Nanobody mutations against an actinomycete glycosyltransferase

The surface covered by this nanobody was made of a helix near the end of the target chain, a neighboring β-strand and the loop between them. The target was a family 2 glycosyltransferase from Actinomycetes, possibly just one domain of it.

Target sequence: MTEVADRVTVVMITHNRRAELERTLKHMTSLSDEAPIVLVDNASTDGTVEMVRDLFPEVRLLALSENLGGVARNRAVDIVTTPYVAFCDDDTRWQEGALSLGAARLDA

Starting nanobody: QVQLVESGGGLVQAGGSLRLSCAASGYTDSIGWVGWFRQAPGKEREGVAAMDYKYGLTLYADSVKGRFTISRDKGKNTVYLQMDSLKPEDTATYYCAADHVYSESGEWEHWGQGTQVTVSS

Co-folded model of the target and the binder:
């Protein structure tokens, strides 16, 4: 169990960007930090929910019945149990180790 | 050689909003991470928000998640903290901080002098 997985939860939102989200989740789930990912789906109709359930069962998916835009990320905030929250878009890809550095910076 | 100056603090009622600014000057090309900290009287300083200045990854403490947003304007060398839904417990002196891209120590190399935020009930 990595220390980052106990300290940081990643929150991501998406709407009708199945292909881009798949690429991003492949990258994010390949990182060694194993941080929990909460994905908020803004009522996609392009197969996004099905793709996530099939390919990324480790991702906590919140499938909304309507598109709330950027504020959809707030639906994830109440279920986060780690001391830090990292927000990213469905096309954001950061380097190995970035979450650990960010958490260490906040601990200072 | 990097100098940080905070502004935007003040007195605000609970539920209100403030936007803090942190202007960076000097040799800013090497800034790696920027962050906001706060310290209330009699308490230890605590981290509030941090950002990878170049790539924009943002992290937040649980106590401010969903209410505070860190951002930057690279053209002005300025970092912001947008504070919404303020609570009396957010009352503190707020400091901005920065480190170099090559720092691995985990210590912040540059600190501002602070700006006071007071949230009344």
């Amino acid at each position: 169990m990595t220390e980052v997985a106990d300290r940081v939860t990643v929150v991501m939102i998406t709407h009708n960007r199945r292909a881009e989200l798949e690429r991003t989740l492949k990258h994010m789930t390949s990182l060694s930090d194993e941080a929990p990912i909460v994905l908020v789906d803004n009522a996609s109709t392009d197969g996004t929910v099905e793709m996530v359930r099939d390919l990324f069962p480790e991702v906590r998916l919140l499938a909304l019945s309507e598109n709330l835009g950027g504020v959809a990320r707030n639906r994830a905030v109440d279920i986060v149990t780690t001391p830090y929250v990292a927000f990213c878009d469905d096309d954001t890809r950061w380097q190995e180790g970035a979450l650990s550095l960010g958490a260490a910076r906040l601990d200072a | 050689q990097v100098q940080l100056v905070e502004s935007g603090g003040g007195l605000v009622q609970a539920g209100g909003s403030l936007r803090l600014s942190c202007a960076a000057s000097g040799y800013t090309d090497s800034i790696g991470w920027v962050g906001w900290f706060r310290q209330a009287p009699g308490k230890e300083r605590e981290g509030v928000a941090a950002m990878d200045y170049k790539y924009g990854l943002t992290l937040y403490a649980d106590s401010v998640k969903g209410r505070f947003t860190i951002s930057r304007d690279k053209g002005k060398n300025t970092v912001y903290l947008q504070m919404d839904s303020l609570k009396p417990e957010d009352t503190a002196t707020y400091y901005c901080a920065a480190d170099h891209v090559y720092s691995e120590s985990g210590e912040w190399e540059h600190w501002g002098q602070g700006t006071q935020v007071t949230v009344s009930s």

Every binding outcome here came from an assessment of predicted structures, so structures and outcomes alike were computed rather than measured. Residues are numbered sequentially along each chain, without an antibody numbering scheme, and belong to the nanobody unless marked as the target's.

At the start, CDR2 and the adjoining framework ran alongside the target strand, while CDR1 and CDR3 met the helix. Each variant was made from the best design so far, called the parent, and compared with it.

1. The opening variant was W33→E + T58→W + D99→Y. W33 in CDR1 had packed against target L101, G102 and R105, T58 in CDR2 had paired its backbone with target F87, and D99 in CDR3 had formed a salt bridge with target R105. The mutations made predicted binding weaker. E33 took over the salt bridge, Y99 rested against the same arginine, and W58 kept the backbone bond. The helix lost its tryptophan cover, however, which a relocated charge pair probably could not replace.

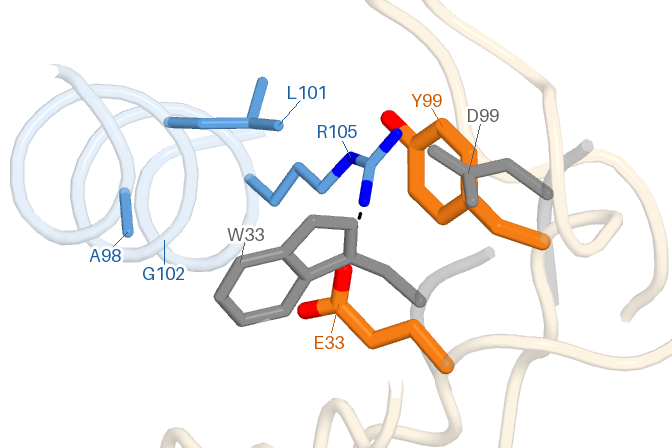
W33→E and D99→Y near target L101, G102 and R105, with old side chains in gray, new ones in orange and target residues in blue. Only one of the repeated predictions is pictured each time, with dashes for its possible hydrogen bonds; the description keeps to bonds found in a majority of the models.

2. In L59→E + G106→A, the CDR2 leucine had lain against target V8, A86 and G102, and the CDR3 glycine had grazed target R105 and A108. The predictions flagged a possible large loss of affinity. No reliable binding arrangement emerged. Position 59 faced a nonpolar patch between strand and helix, where burying a carboxylate would likely be costly.

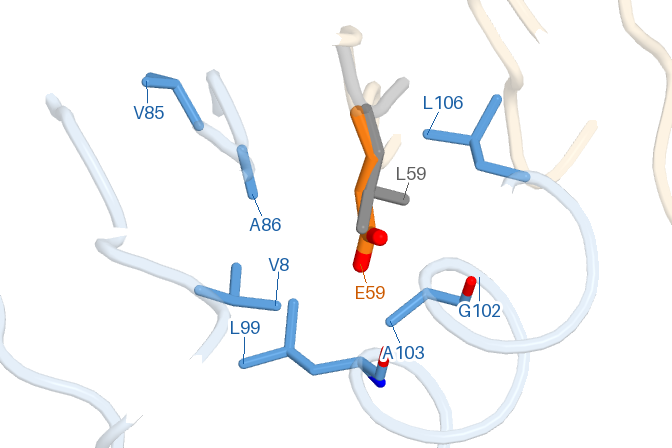
L59→E among target V8, A86, G102 and L106.

3. A50→S + Y55→R + T58→P altered CDR2. A50 had touched target L106, Y55 had no steady partner, and T58 had supplied the backbone bond to target F87. One would expect this variant to bind far more weakly than the parent. The model could not place it with confidence. Proline lacks an amide hydrogen and restricts the backbone, so it may have disrupted strand pairing, although the other mutations could have contributed.

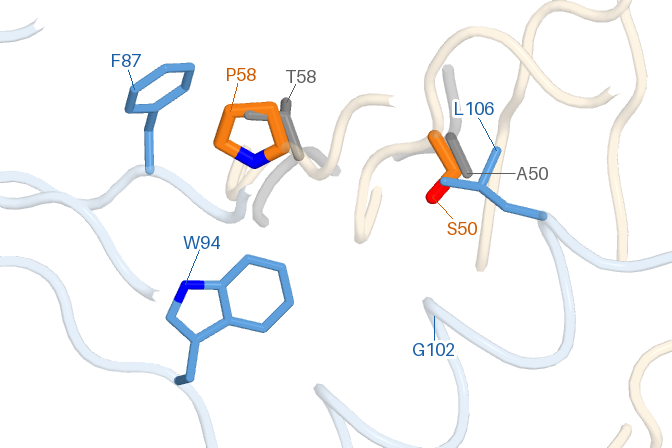
T58→P and A50→S near target F87 and L106.

4. W33→E + D99→E replaced the tryptophan lying on the target helix and lengthened the acid paired with target R105. This weakened predicted binding. The complex had no dependable geometry from which to read contacts. As in variant 1, extra negative charge at position 33 seemed a poor exchange for a broad aromatic surface.

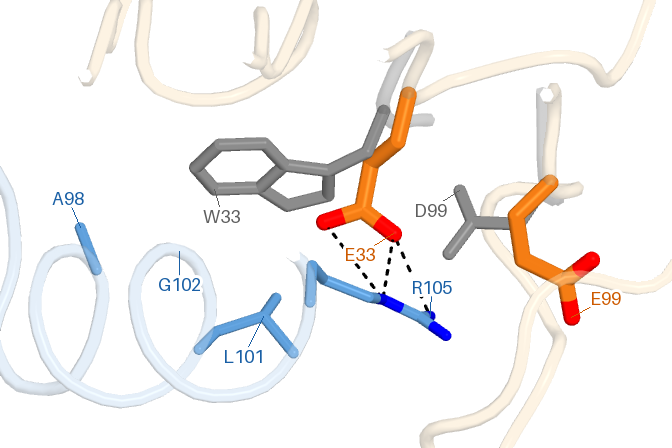
W33→E and D99→E near target L101, G102 and R105.

5. W33→H + L59→I changed the ring over target L101, G102 and R105 and the leucine against target V8, A86 and G102. The pair was marked as a possible loss of computed affinity. H33 no longer reached target G102, while I59 left target A86 and picked up target Y84, A103 and L106. A smaller ring and a side chain branched nearer the backbone may have fitted less snugly, even though the isoleucine touched more neighbors.

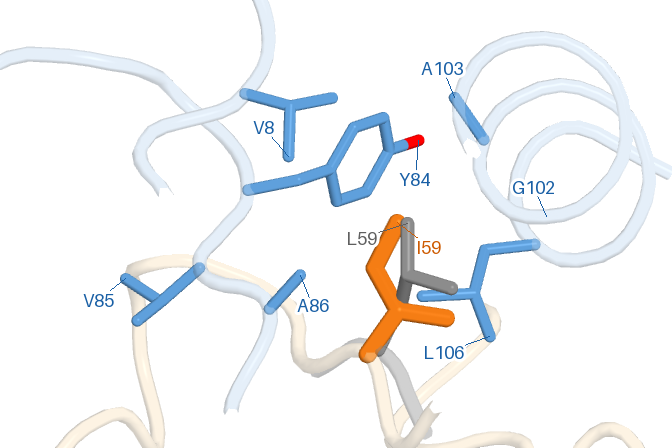
L59→I among target V8, Y84, A86, A103 and L106.

6. A50→S + L59→E involved the alanine on target L106 and the leucine between the target's strand and helix. Much weaker binding than the parent's would be expected. No trustworthy complex was obtained. Both mutations put polar groups against nonpolar surface, and the resemblance to variant 2 cast suspicion on the glutamate.

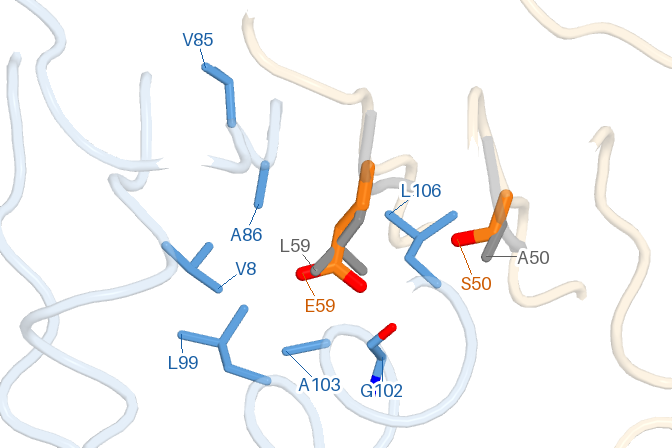
L59→E and A50→S near target V8, A86 and L106.

7. In I31→L + G106→I, the CDR1 isoleucine had made no lasting target contact, and the glycine had only brushed target R105 and A108. The mutations made predicted binding stronger, and this variant became the parent. L31 stayed off the target, I106 lightly touched target A104 as well, and the backbone of S105 gained a hydrogen bond to target R105. Replacing a flexible glycine may have steadied CDR3, though neither mutation was tested alone.

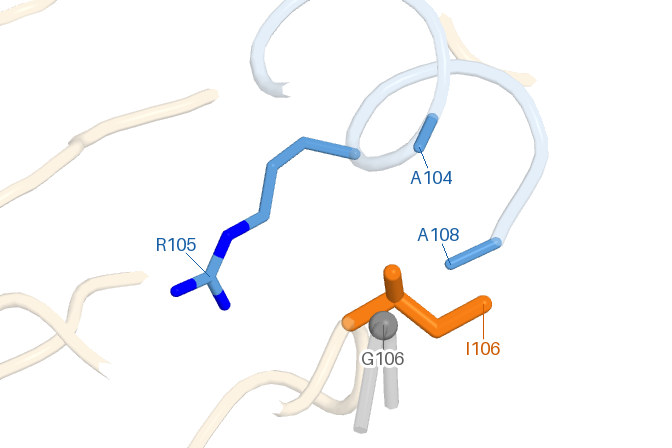
G106→I beside target A104, R105 and A108.

8. L57→F + I106→D changed a CDR2 leucine nestled against target W94, A98 and L99, along with the newly acquired isoleucine at the helix end. The calculation pointed to a possible drop in affinity. F57 touched only target W94, and D106 made a backbone hydrogen bond to target R105 in place of the light nonpolar contacts. Reduced packing at either site could have been responsible.

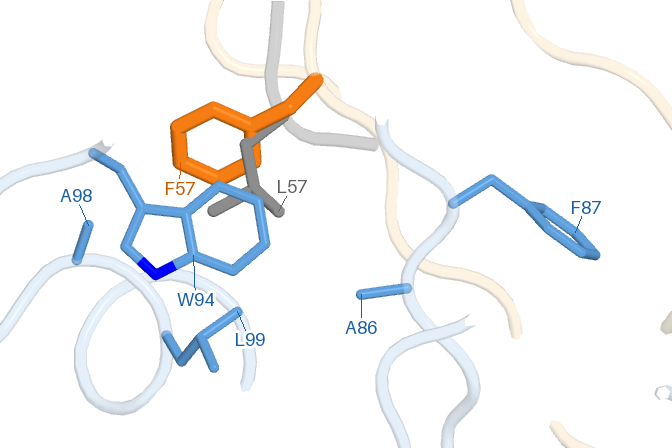
L57→F near target W94, A98 and L99.

9. S103→Q + W108→I lay within CDR3. The serine had skimmed target R105, while the tryptophan had packed on that arginine and hydrogen-bonded to its backbone. One would expect this variant to hold the target more weakly than the parent. Q103 remained marginal, and I108 touched target A108 instead. Isoleucine has neither a flat ring nor a side-chain hydrogen-bond donor, which plausibly explained the loss.

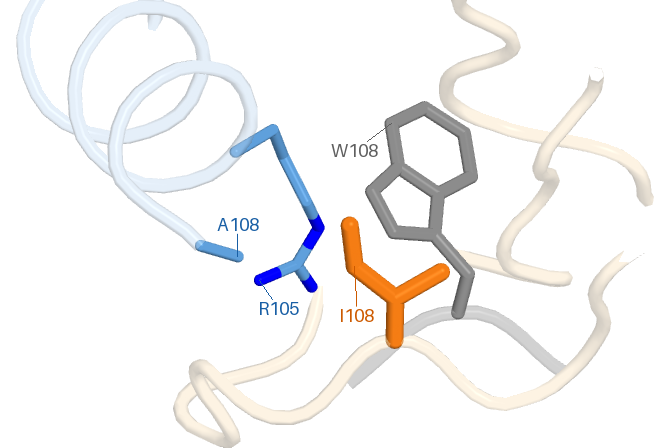
W108→I beside target R105 and A108.

10. L57→R + S103→L replaced the leucine on target W94, A98 and L99 and the serine at the edge of target R105. Predicted binding became much weaker. R57 kept target W94 and reached the backbone of target R93, while L103 found no stable partner. The nanobody shifted, losing the backbone bond from T58 to target F87 and a hydrogen bond from T69 to target R73. A long, charged side chain probably sat badly in this hydrophobic site.

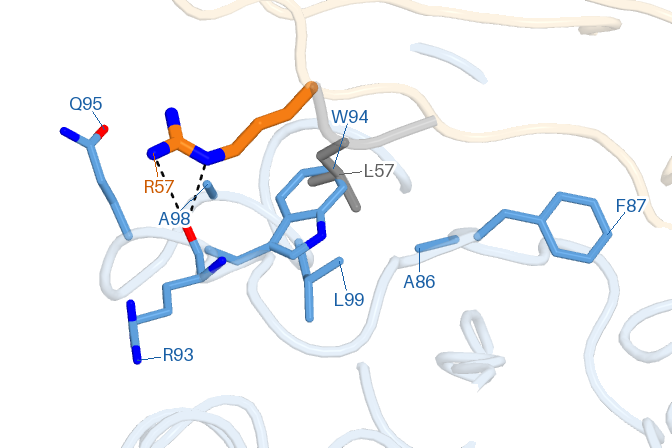
L57→R near target R93, W94, A98 and L99.

11. D52→H + K54→G + L57→F combined two CDR2 positions lacking steady contacts with the leucine on target W94, A98 and L99. The predictions signaled a possible affinity gain, and all three mutations were carried forward. H52 and G54 stayed clear of the target, but F57 kept the leucine's partners and added target C88. Y55 gained a hydrogen bond to the backbone of target Q95, and S103 one to target R105. Since the same phenylalanine had packed less fully in variant 8, its fit probably depended on the accompanying mutations, perhaps through the shape of the loop.

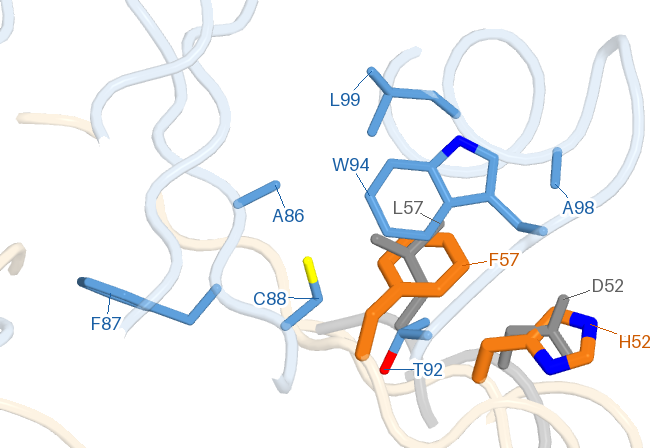
L57→F and D52→H with target C88, W94, A98 and L99.

12. The next variant was F57→V + L59→F + S103→V. F57 had covered target C88, W94, A98 and L99, L59 now met target A86, L99, G102 and A103, and S103 had hydrogen-bonded to target R105. It would be expected to bind far less tightly than the parent. V57 reached only target W94, F59 traded target A103 for V8, and V103 bonded to the arginine through its backbone. Y55 also lost its bond to target Q95. Valine was probably too short for its site, and the ring at 59 may have disturbed nearby packing.

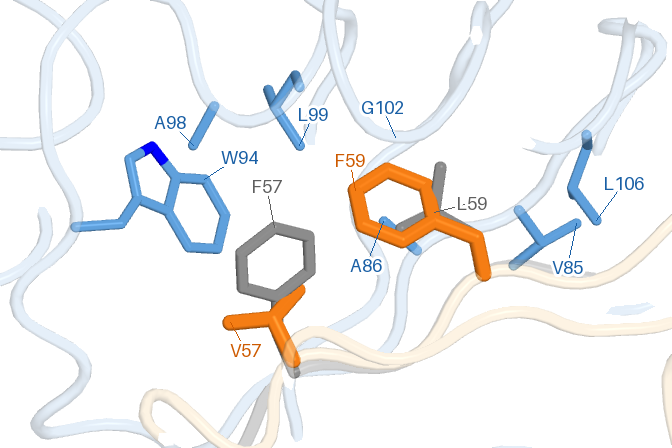
L59→F and F57→V near target A86, W94, L99 and G102.

13. F57→V + D99→L changed the ring in the hydrophobic site around target W94 and the aspartate paired with target R105. The mutations made computed binding much weaker. V57 again touched only target W94, and L99 leaned on the arginine without a salt bridge. W33 also exchanged target G102 and R105 for W94. Losing packing and charge pairing together probably loosened the hold on the helix.

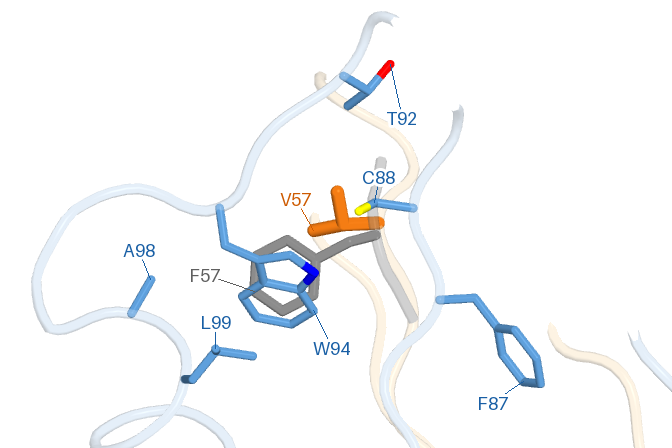
F57→V near target C88, W94, A98 and L99.

14. F57→S + L59→I altered the phenylalanine around target W94 and the leucine between target A86 and the helix. The model raised the possibility of a large affinity loss. S57 retained only target W94, and Y55 lost its contacts with target W94 and Q95. I59 spread to target V8, Y84 and L106, but that apparently could not offset a small polar residue at 57.

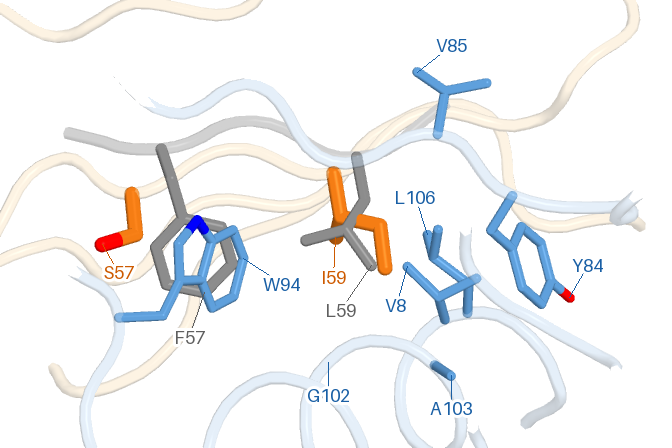
L59→I and F57→S near target V8, Y84, W94 and L106.

15. In Y55→I + D99→L, the tyrosine had rested on target R93 and W94 and bonded to the backbone of target Q95, while the aspartate had paired with target R105. One would expect looser binding than with the parent. I55 kept only target W94. The salt bridge disappeared, as did the contacts of W33 and S103 with the arginine. This suggested, as variant 13 had, that the aspartate helped organize its surroundings, although the tyrosine may also have mattered.

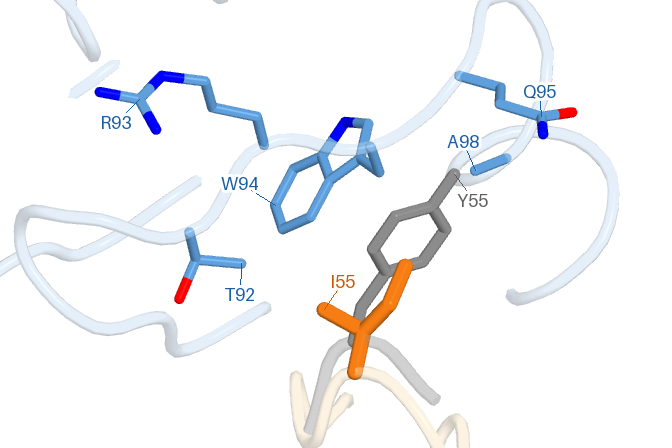
Y55→I beside target R93, W94 and Q95.

16. T58→L + S105→A changed two residues that had bonded through their backbones, to target F87 and R105 respectively. The pair strengthened predicted binding, and this variant became the parent. Both bonds survived. Y55 packed on target Q95 and A98 but gave up its hydrogen bond, L59 exchanged target L99 for L106, and F57 left target C88. These mixed adjustments did not clearly explain the gain.

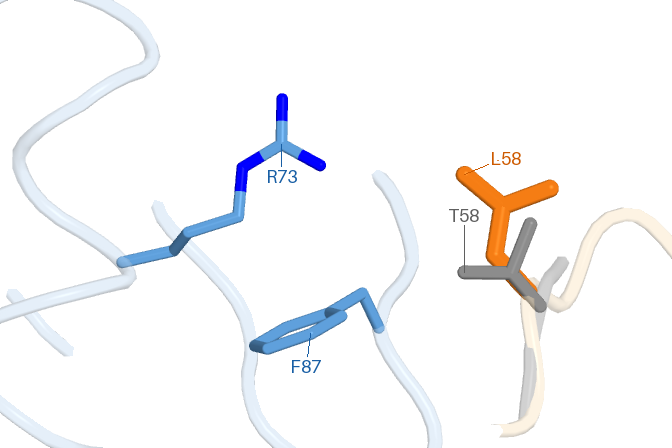
T58→L near target R73 and F87.

17. W33→Y + L59→Y replaced the tryptophan on target L101, G102 and R105 and the leucine now against target Y84, A86, G102 and L106. This was flagged as a possible steep fall in predicted affinity. The placement of the nanobody became uncertain. Tyrosine may have been too bulky and polar at 59, while offering less surface than tryptophan at 33.

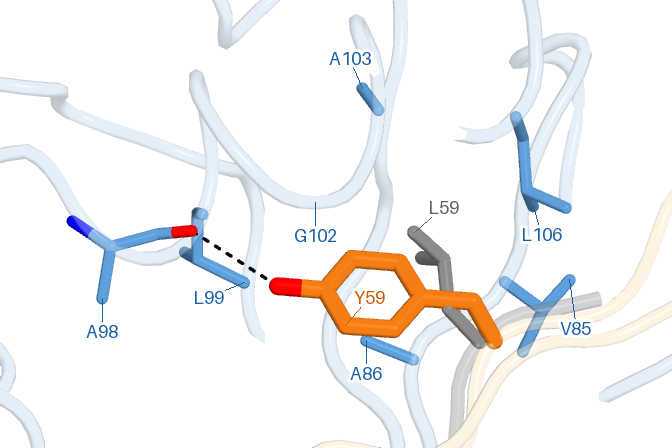
L59→Y among target A86, G102 and L106.

18. D99→T + S103→N changed the residues giving target R105 a salt bridge and a hydrogen bond. Relative to the parent, weaker binding would be expected. T99 scarcely reached the arginine, and N103 bonded to it through the backbone. E104 lost its packing on target L101, and E107 its backbone bond to target R105. Neutral polar groups apparently could not sustain the network around this positive charge.

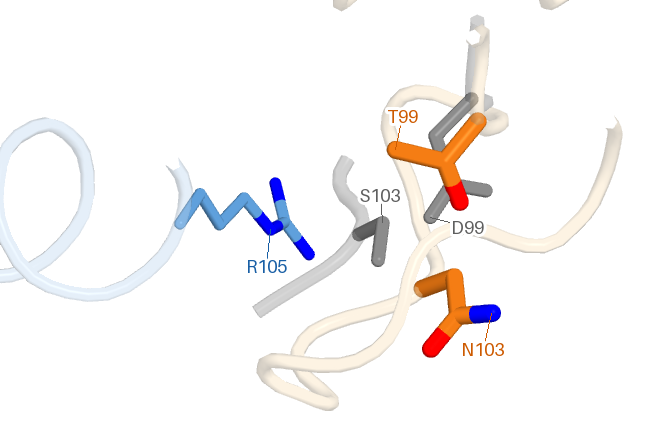
S103→N and D99→T around target R105.

The best design overall was variant 16, carrying I31→L + D52→H + K54→G + L57→F + T58→L + S105→A + G106→I. Its interface was modelled with confidence, and it was predicted to bind far better than the starting nanobody.

Final nanobody: QVQLVESGGGLVQAGGSLRLSCAASGYTDSLGWVGWFRQAPGKEREGVAAMHYGYGFLLYADSVKGRFTISRDKGKNTVYLQMDSLKPEDTATYYCAADHVYSEAIEWEHWGQGTQVTVSS

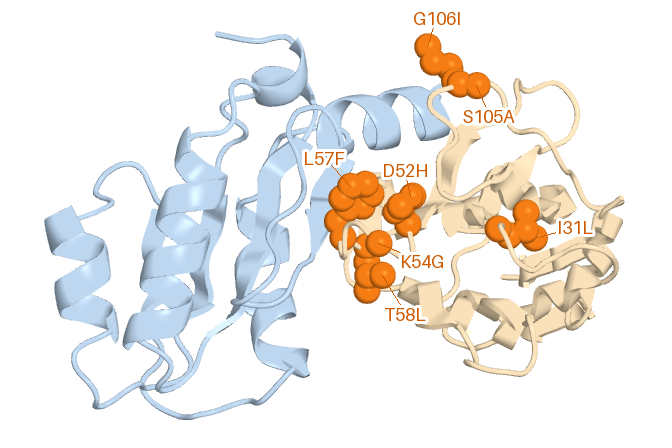
The final complex, with the target in pale blue, the nanobody in pale orange and side chains that differ from the start as orange spheres.

Because mutations always came in groups, the preferences at single positions remained inferences. Along the target strand, the predictions favored intact backbone pairing of positions 58, 60 and 62 with target F87, V85 and P83, with K65 bonding to the backbone of target V77 and V80. Position 58 accepted leucine, whereas proline looked risky.

Between strand and helix, they favored well-fitted hydrophobic side chains: phenylalanine at 57, in a suitable loop, against target W94, A98 and L99, leucine at 59 against target A86 and G102, and alanine at 50 against target L106. Tyrosine at 55 covered the adjoining loop. Small or charged residues at 57, and acidic, aromatic or β-branched ones at 59, appeared only in variants predicted to bind more weakly.

On the helix, the predictions favored tryptophan at 33 and a network around target R105, built from the aspartate at 99, the serine at 103, the tryptophan at 108 and the CDR3 backbone, with isoleucine at 106 nearby. They argued against shrinking either tryptophan or giving up the aspartate's salt bridge, and placed the most promising room for change at the edges of this interface.